# Designing a minibinder for a YbgC/FadM thioesterase

The target is a YbgC/FadM family acyl-CoA thioesterase from Sandarakinorhabdus. Its site combines helical residues (H34, A35, L38, H39, E42) with a strand running from V69 to W76.

Target sequence: MSALPSSGVLDGGVHRLQLRVYFEDTDTAAIVYHAKYLHFLERGRTEFLRVAGIDHAAAVREGLGAYAVTQMDCRWLRPARLDDVLLVETRLISVRAAACRIDQAIIRDGTPIFTANLTAAFLDPAGRPRRQPRDWLALYHSLIPQDA

Starting binder, 93 residues: GDDDDDDRVEFFDVEVPSDESPASYARRLLSAFLTGDEDNPLGRRFREQFGEDAEDIEVSFAADGNEARLRVSARVDGRERALLVRLRARPPQ

Predicted structure:
């Protein structure tokens, strides 16, 4: 157990990050901008790595590599509004040498309002696929249900 | 006709600036569309196609080396519309 509330909680292979919709997230009708959902997802992925013990920022600074989304399918199901409390769920579906397949959802009151499935590839500074560190791969494998 | 039930699909080719990958450019283009950024010509085109009343928005994005494909679909005024963008790296000169 290492997560502060602002970093969410990783339990049972699912990371959950709670956030609240602020004025800056909404248009004049107090409805969340469509692009903001993608920003919420990115925060979820960032905090997932942090809670799992992976220092992605250090990898970037040291030139080891960085993740980039190379495939994404998203659905906007229901609008979020000012002052809503949202839960961003992130889970790994599969792991390959240089990429991860990830499911994410944004939940309000137990109901999905946004869903995404995406591939994050680990790239070197030249933008080419690079093998993920072995300790990261081992950790990721431990987070995917083997018998489910 | 009395009823235009036909879904509309429009297709665009975009050459990507030489200093940016098709995947990165596609993500920025999608962000411009979703924010309604009218300073971007493709963002402006997206807004013209979907307006502010779009419902059931779906986005599919995939990138492969020198190319990315972006599909945005939505329901507008009860009809399905889709916009397909192919983004390609500018050939070396």
């Amino acid at each position: 157990m290492s997560a502060l509330p602002s970093s969410g909680v990783l339990d049972g292979g699912v990371h959950r990050l709670q956030l609240r919709v602020y004025f800056e997230d909404t248009d004049t009708a107090a409805i969340v901008y469509h692009a903001k959902y993608l920003h919420f997802l990115e925060r979820g992925r960032t905090e997932f790595l942090r809670v799992a013990g992976i220092d992605h920022a250090a990898a970037v600074r040291e030139g080891l590599g960085a993740y980039a989304v190379t495939q994404m399918d998203c659905r906007w199901l229901r609008p979020a509004r000012l002052d809503d409390v949202l839960l961003v769920e992130t889970r790994l579906i599969s792991v390959r040498a240089a990429a991860c397949r990830i499911d994410q959802a944004i939940i309000r009151d137990g109901t999905p309002i946004f869903t995404a499935n995406l591939t994050a590839a680990f790239l070197d500074p030249a933008g080419r696929p690079r093998r993920q560190p072995r300790d990261w791969l081992a950790l990721y494998h431990s987070l995917i249900p083997q018998d489910a | 006709g009395d009823d235009d039930d036909d879904d509309r699909v429009e297709f665009f080719d975009v050459e990507v600036p030489s200093d940016e990958s098709p995947a990165s450019y596609a993500r920025r283009l999608l962000s411009a569309f979703l924010t309604g950024d009218e300073d971007n010509p493709l963002g402006r085109r997206f807004r013209e196609q979907f307006g502010e009343d779009a419902e059931d928005i779906e986005v599919s994005f995939a990138a492969d080396g020198n190319e990315a494909r972006l599909r945005v679909s939505a329901r507008v005024d009860g009809r399905e519309r889709a916009l397909l963008v192919r983004l390609r790296a500018r050939p070396p000169q």

All structures and binding changes here are computed predictions, not observations. Each step makes replacements in the parent, the best design so far, and is compared with it.

## The binder's first helix and second strand

Step 1. Is the effect of R27W/L34Q/V59T on binding an increase, a decrease or no change?

Prediction: A large decrease. In the parent, binder R27 hydrogen-bonds to the target's V69 backbone, L34 nestles among target H34, A35, L38 and W76, and V59 touches target W76. The variant cannot be placed reliably. Polar side chains may suit those last two nonpolar contacts poorly, but no replacement is isolated.

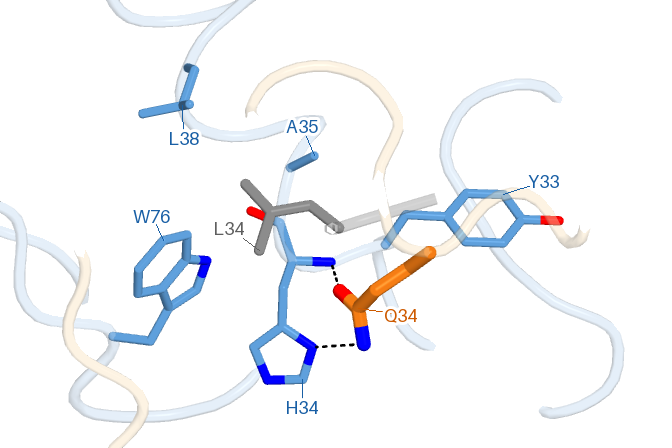
Binder L34Q, old side chain gray and new orange, with target Y33, H34, A35, L38 and W76 in blue. Throughout, dashed lines are the polar contacts of just the one model drawn; some don't hold up in repeat predictions, and the text doesn't count them.

Step 2. Is the interaction likely to be reinforced by S31D/F61H/A62V?

Prediction: No, it is likely undermined severely. Binder F61 lies across target V69 through M72, A62 touches target Q71, and S31 grazes target A35. The variant has no dependable bound structure, so a cost from the more polar histidine is only a guess.

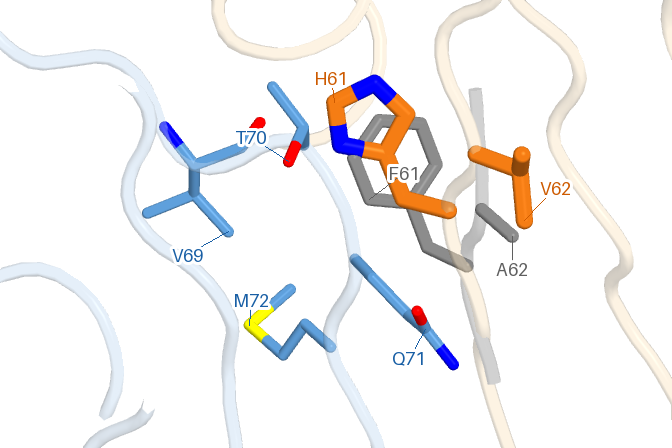
Binder F61H/A62V beside target V69, T70, Q71 and M72.

Step 3. Judge the A32R/V59A variant: does binding drop?

Prediction: No, it holds about steady, and the parent stays. Binder position 32 stays clear of the target. A59 keeps valine's backbone hydrogen bond to target C74 and its contact with W76, so a small side chain seems sufficient. Elsewhere, binder L34 loses target L38, and S60 touches target D73 without its former hydrogen bond.

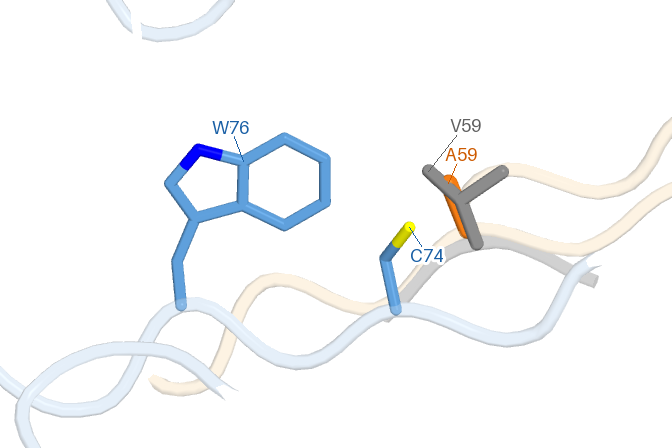
Binder V59A beside target C74 and W76.

## The loop and the paired strands

Step 4. In which direction does I57L shift affinity?

Prediction: Upward; affinity likely rises, and this variant becomes the parent. Both side chains, in a binder loop, rest against target H34 and W76, with a backbone hydrogen bond to W76. Leucine branches farther from the backbone and may fit the rings better, though the unchanged contacts do not show why.

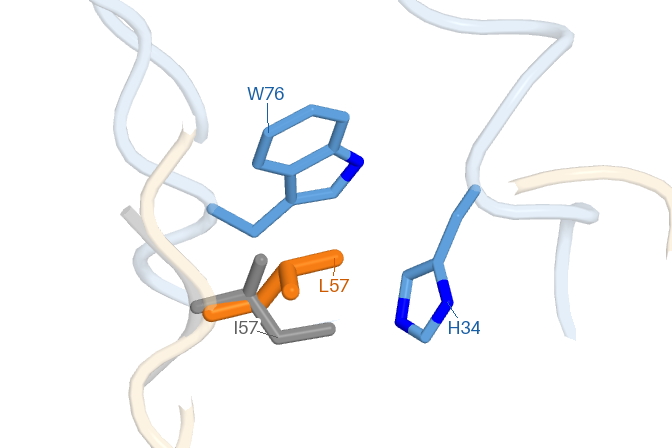
Binder I57L beside target H34 and W76.

Step 5. What consequence does L34A/F61N/A63F have for binding?

Prediction: Binding becomes much weaker, and no trustworthy complex emerges. Binder L34 and F61, which cover the target's helix and strand respectively, both lose nonpolar bulk. Binder A63, backbone-bonded to target T70, gains a ring. Any of these could contribute.

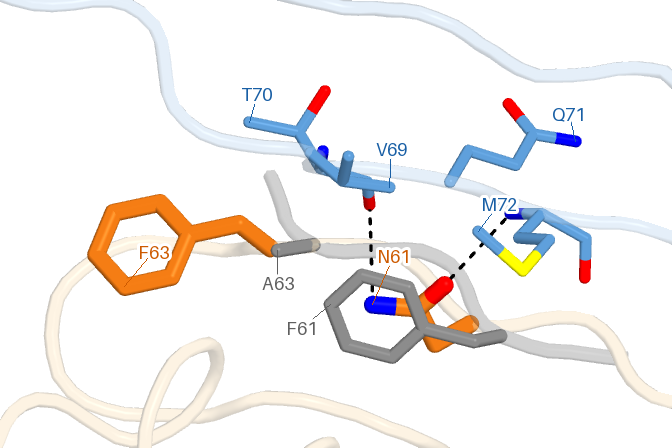
Binder F61N/A63F beside target V69, T70, Q71 and M72.

Step 6. Classify the effect of S31E/F61M on binding.

Prediction: Increased, and both replacements are carried forward. Binder E31 reaches target H39 with a hydrogen bond that the shorter serine does not make. M61 touches less of the target strand than phenylalanine but keeps V69, T70 and the backbone bond to M72. The new bond or methionine's flexibility could explain the gain.

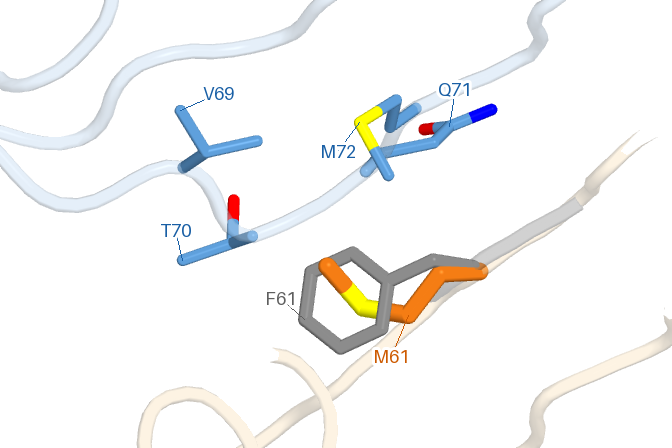
Binder F61M beside target V69, T70, Q71 and M72.

Step 7. Is E58R/R79Q likely to reinforce the interaction?

Prediction: Yes, likely reinforced, giving a new parent. Binder E58 forms a salt bridge with target R75, whereas R58 lies against it, bringing two positive charges together. Binder S60 loses its hydrogen bond to target D73, and position 79 is off the interface throughout. These contacts do not explain the improvement.

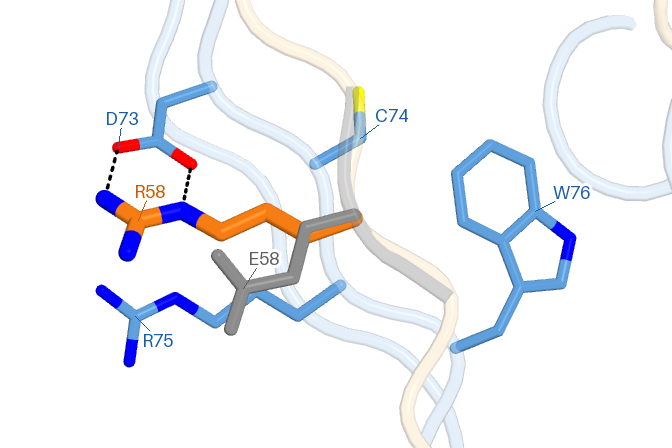
Binder E58R beside target D73, C74, R75 and W76.

## Around the target's helix and strand

Step 8. Judge the F33V variant: does binding drop?

Prediction: No, it stays about level, and the parent is retained. Neither side chain at this position in the binder's first helix makes lasting contact with the target, which probably explains the indifference.

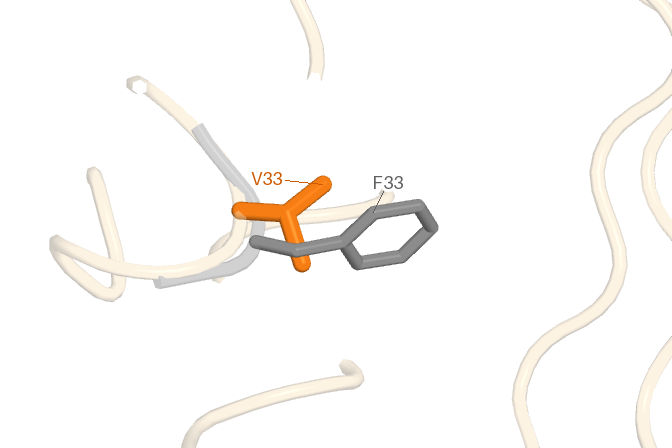
Binder F33V, with no target residue near enough to draw.

Step 9. Which way does L57Y/R58Y/V59L move affinity?

Prediction: Downward; affinity likely drops sharply. Binder Y57 keeps leucine's partners, Y58 stays against target R75 and adds a hydrogen bond to D73, and L59 adds contact with target C74. Binder S60 regains its bond to D73, while A23 loses target T70. Added bulk may shift the binder, but the contacts leave so large a loss unexplained.

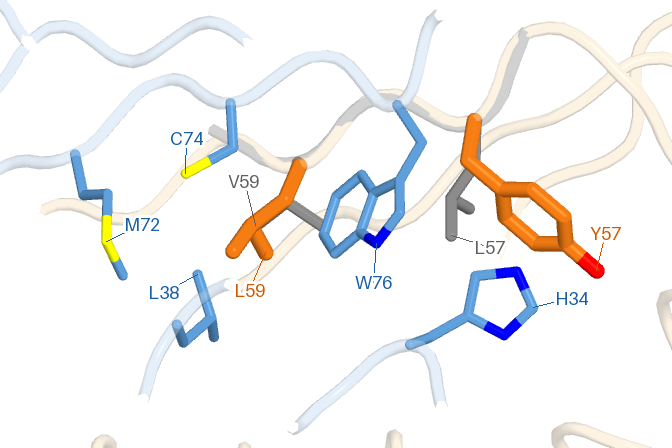
Binder L57Y/V59L with target H34, L38, M72, C74 and W76.

Step 10. What does R27H/M61Y/A63F do to binding?

Prediction: Binding becomes far weaker. Binder H27 settles against target V69, which arginine only brushes in this parent. Y61 adds target Q71 to methionine's contacts, and F63 keeps just the backbone bond to target T70. Binder A23 again loses T70, perhaps because the new rings disturb the fit.

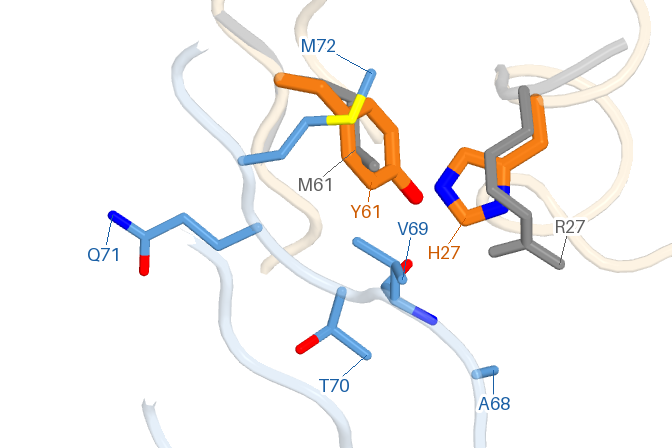
Binder M61Y/R27H beside target A68 through M72.

Step 11. How should the effect of L34Y on binding be classified?

Prediction: Greatly decreased. Binder Y34 leaves target H34, L38 and W76, keeps A35, and meets Y33 and H39 instead. Binder E31 loses its bond to H39, and A23 loses target T70. This lone replacement suggests that tyrosine is too large or polar for leucine's niche and displaces the binder.

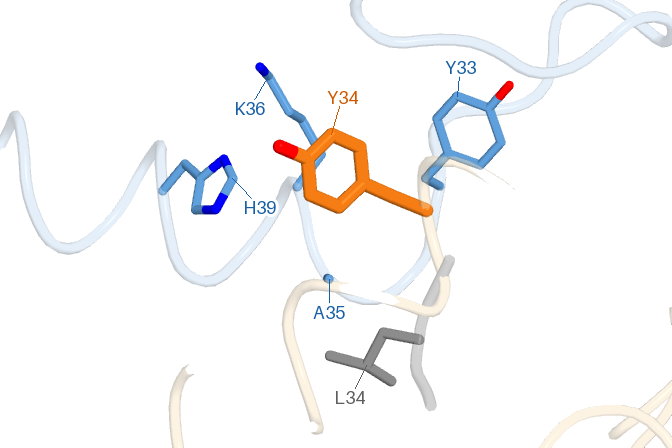
Binder L34Y, the old binder overlaid on the new pose, with target Y33, A35, K36 and H39.

## Near target Q71, W76 and H39

Step 12. Is the interaction likely to be strengthened by S21T/V59A/A62K?

Prediction: Yes, likely strengthened, and all three pass into the parent. Binder K62 lies along target Q71, which alanine scarcely reaches. A59 preserves valine's contacts, and position 21 remains off the interface. Binder F46 gains target H34, while M61 loses side-chain contact with target M72. Since V59A brings no gain alongside A32R in step 3, lysine is a plausible but unproven contributor.

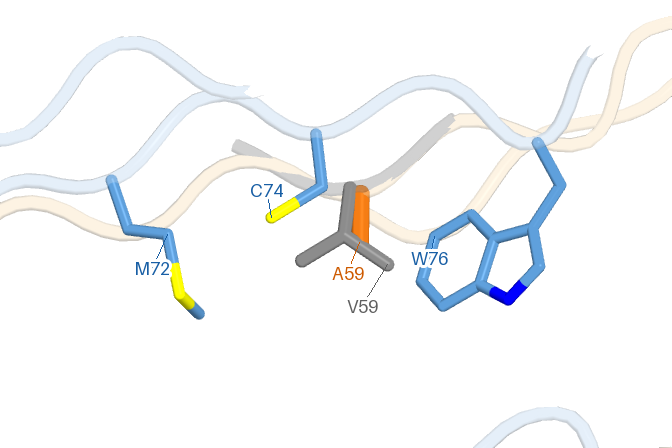
Binder V59A beside target M72, C74 and W76.

Step 13. Judge the L57S variant: does binding drop?

Prediction: Yes, it drops steeply. Binder S57 still touches target W76 and keeps the backbone bond, but trades nonpolar contact with target H34 for a hydrogen bond. Binder L34 regains target L38. Neither gain appears to compensate for leucine's coverage of the rings.

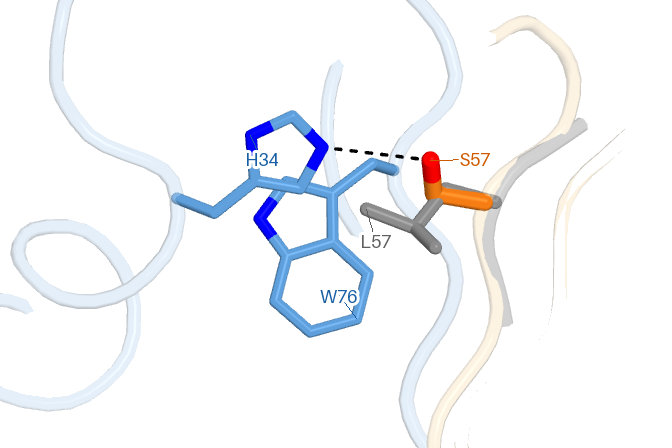
Binder L57S beside target H34 and W76.

Step 14. In which direction does R27A/E31L shift affinity?

Prediction: Downward; affinity likely drops. In this parent, binder R27 forms a salt bridge with target E42, and E31 hydrogen-bonds to target H39. Both links vanish, although L31 touches target A35 and L38, and binder A63 gains contact with target T70. This face of the helix seems to prefer polar partners, but the two losses cannot be separated.

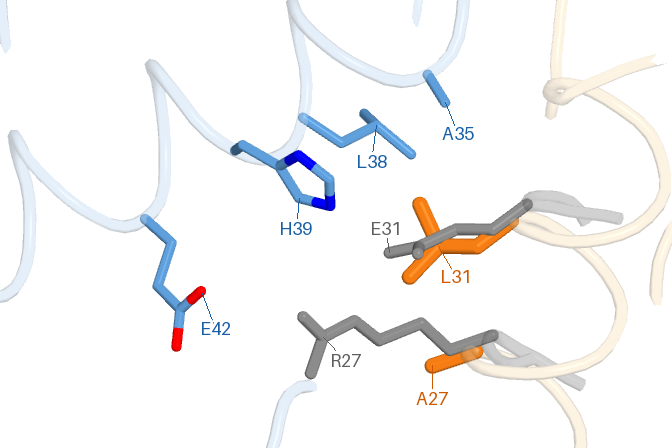
Binder E31L/R27A with target A35, L38, H39 and E42.

Step 15. What consequence does A59M have for binding?

Prediction: Essentially none, so the parent stays. Binder M59 keeps alanine's backbone bond and W76 contact while adding target M72 and C74, and binder E31 rests more closely on target H39. Filling this space apparently adds little.

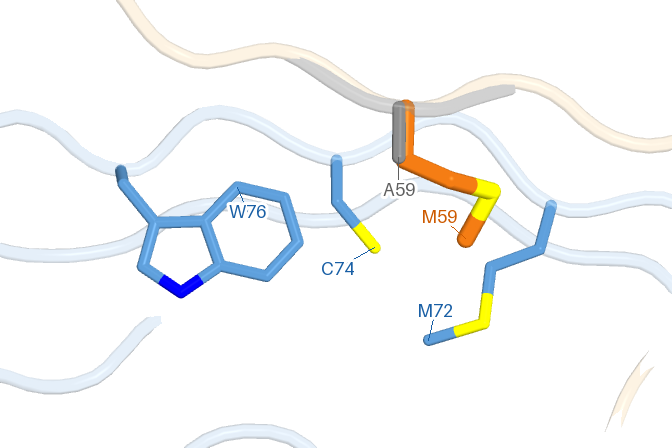
Binder A59M beside target M72, C74 and W76.

## What the target wants

The best design comes from step 12 and carries S21T/S31E/I57L/E58R/V59A/F61M/A62K/R79Q. It is predicted to bind far better than the start, with a confidently modelled interface.

Final sequence: GDDDDDDRVEFFDVEVPSDETPASYARRLLEAFLTGDEDNPLGRRFREQFGEDAEDLRASMKADGNEARLRVSARVDGQERALLVRLRARPPQ

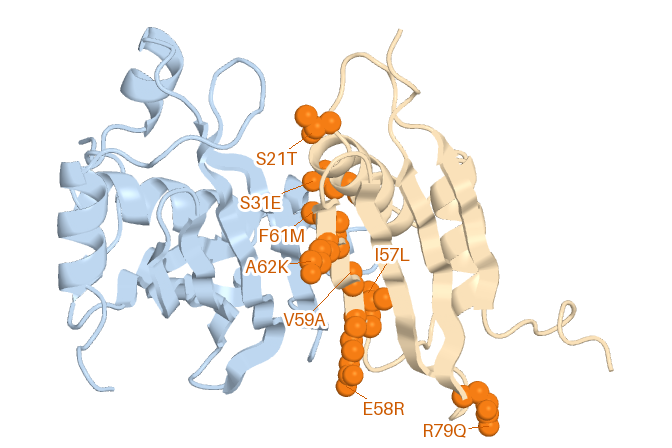
The final complex, target pale blue and binder pale orange, with side chains that differ from the start as orange spheres.

The predictions favor pairing the backbone of binder positions 57, 59, 61 and 63 with target W76, C74, M72 and T70. They favor leucine at binder 34 and 57, against target H34 and W76, supported by binder F46 on target H34, L30 on L38 and A23 on T70. Binder R27 and E31 supply polar partners for target E42 and H39.

On the binder's strand, R58, M61 and K62 belong to favored combinations, though none is tested alone. Position 59 accepts alanine, valine or methionine.

The clearest things to avoid are tyrosine at binder 34 and serine at 57. Removing both polar links at 27 and 31, or adding several bulky side chains together around the paired strand, also weakens predicted binding, even when new contacts appear.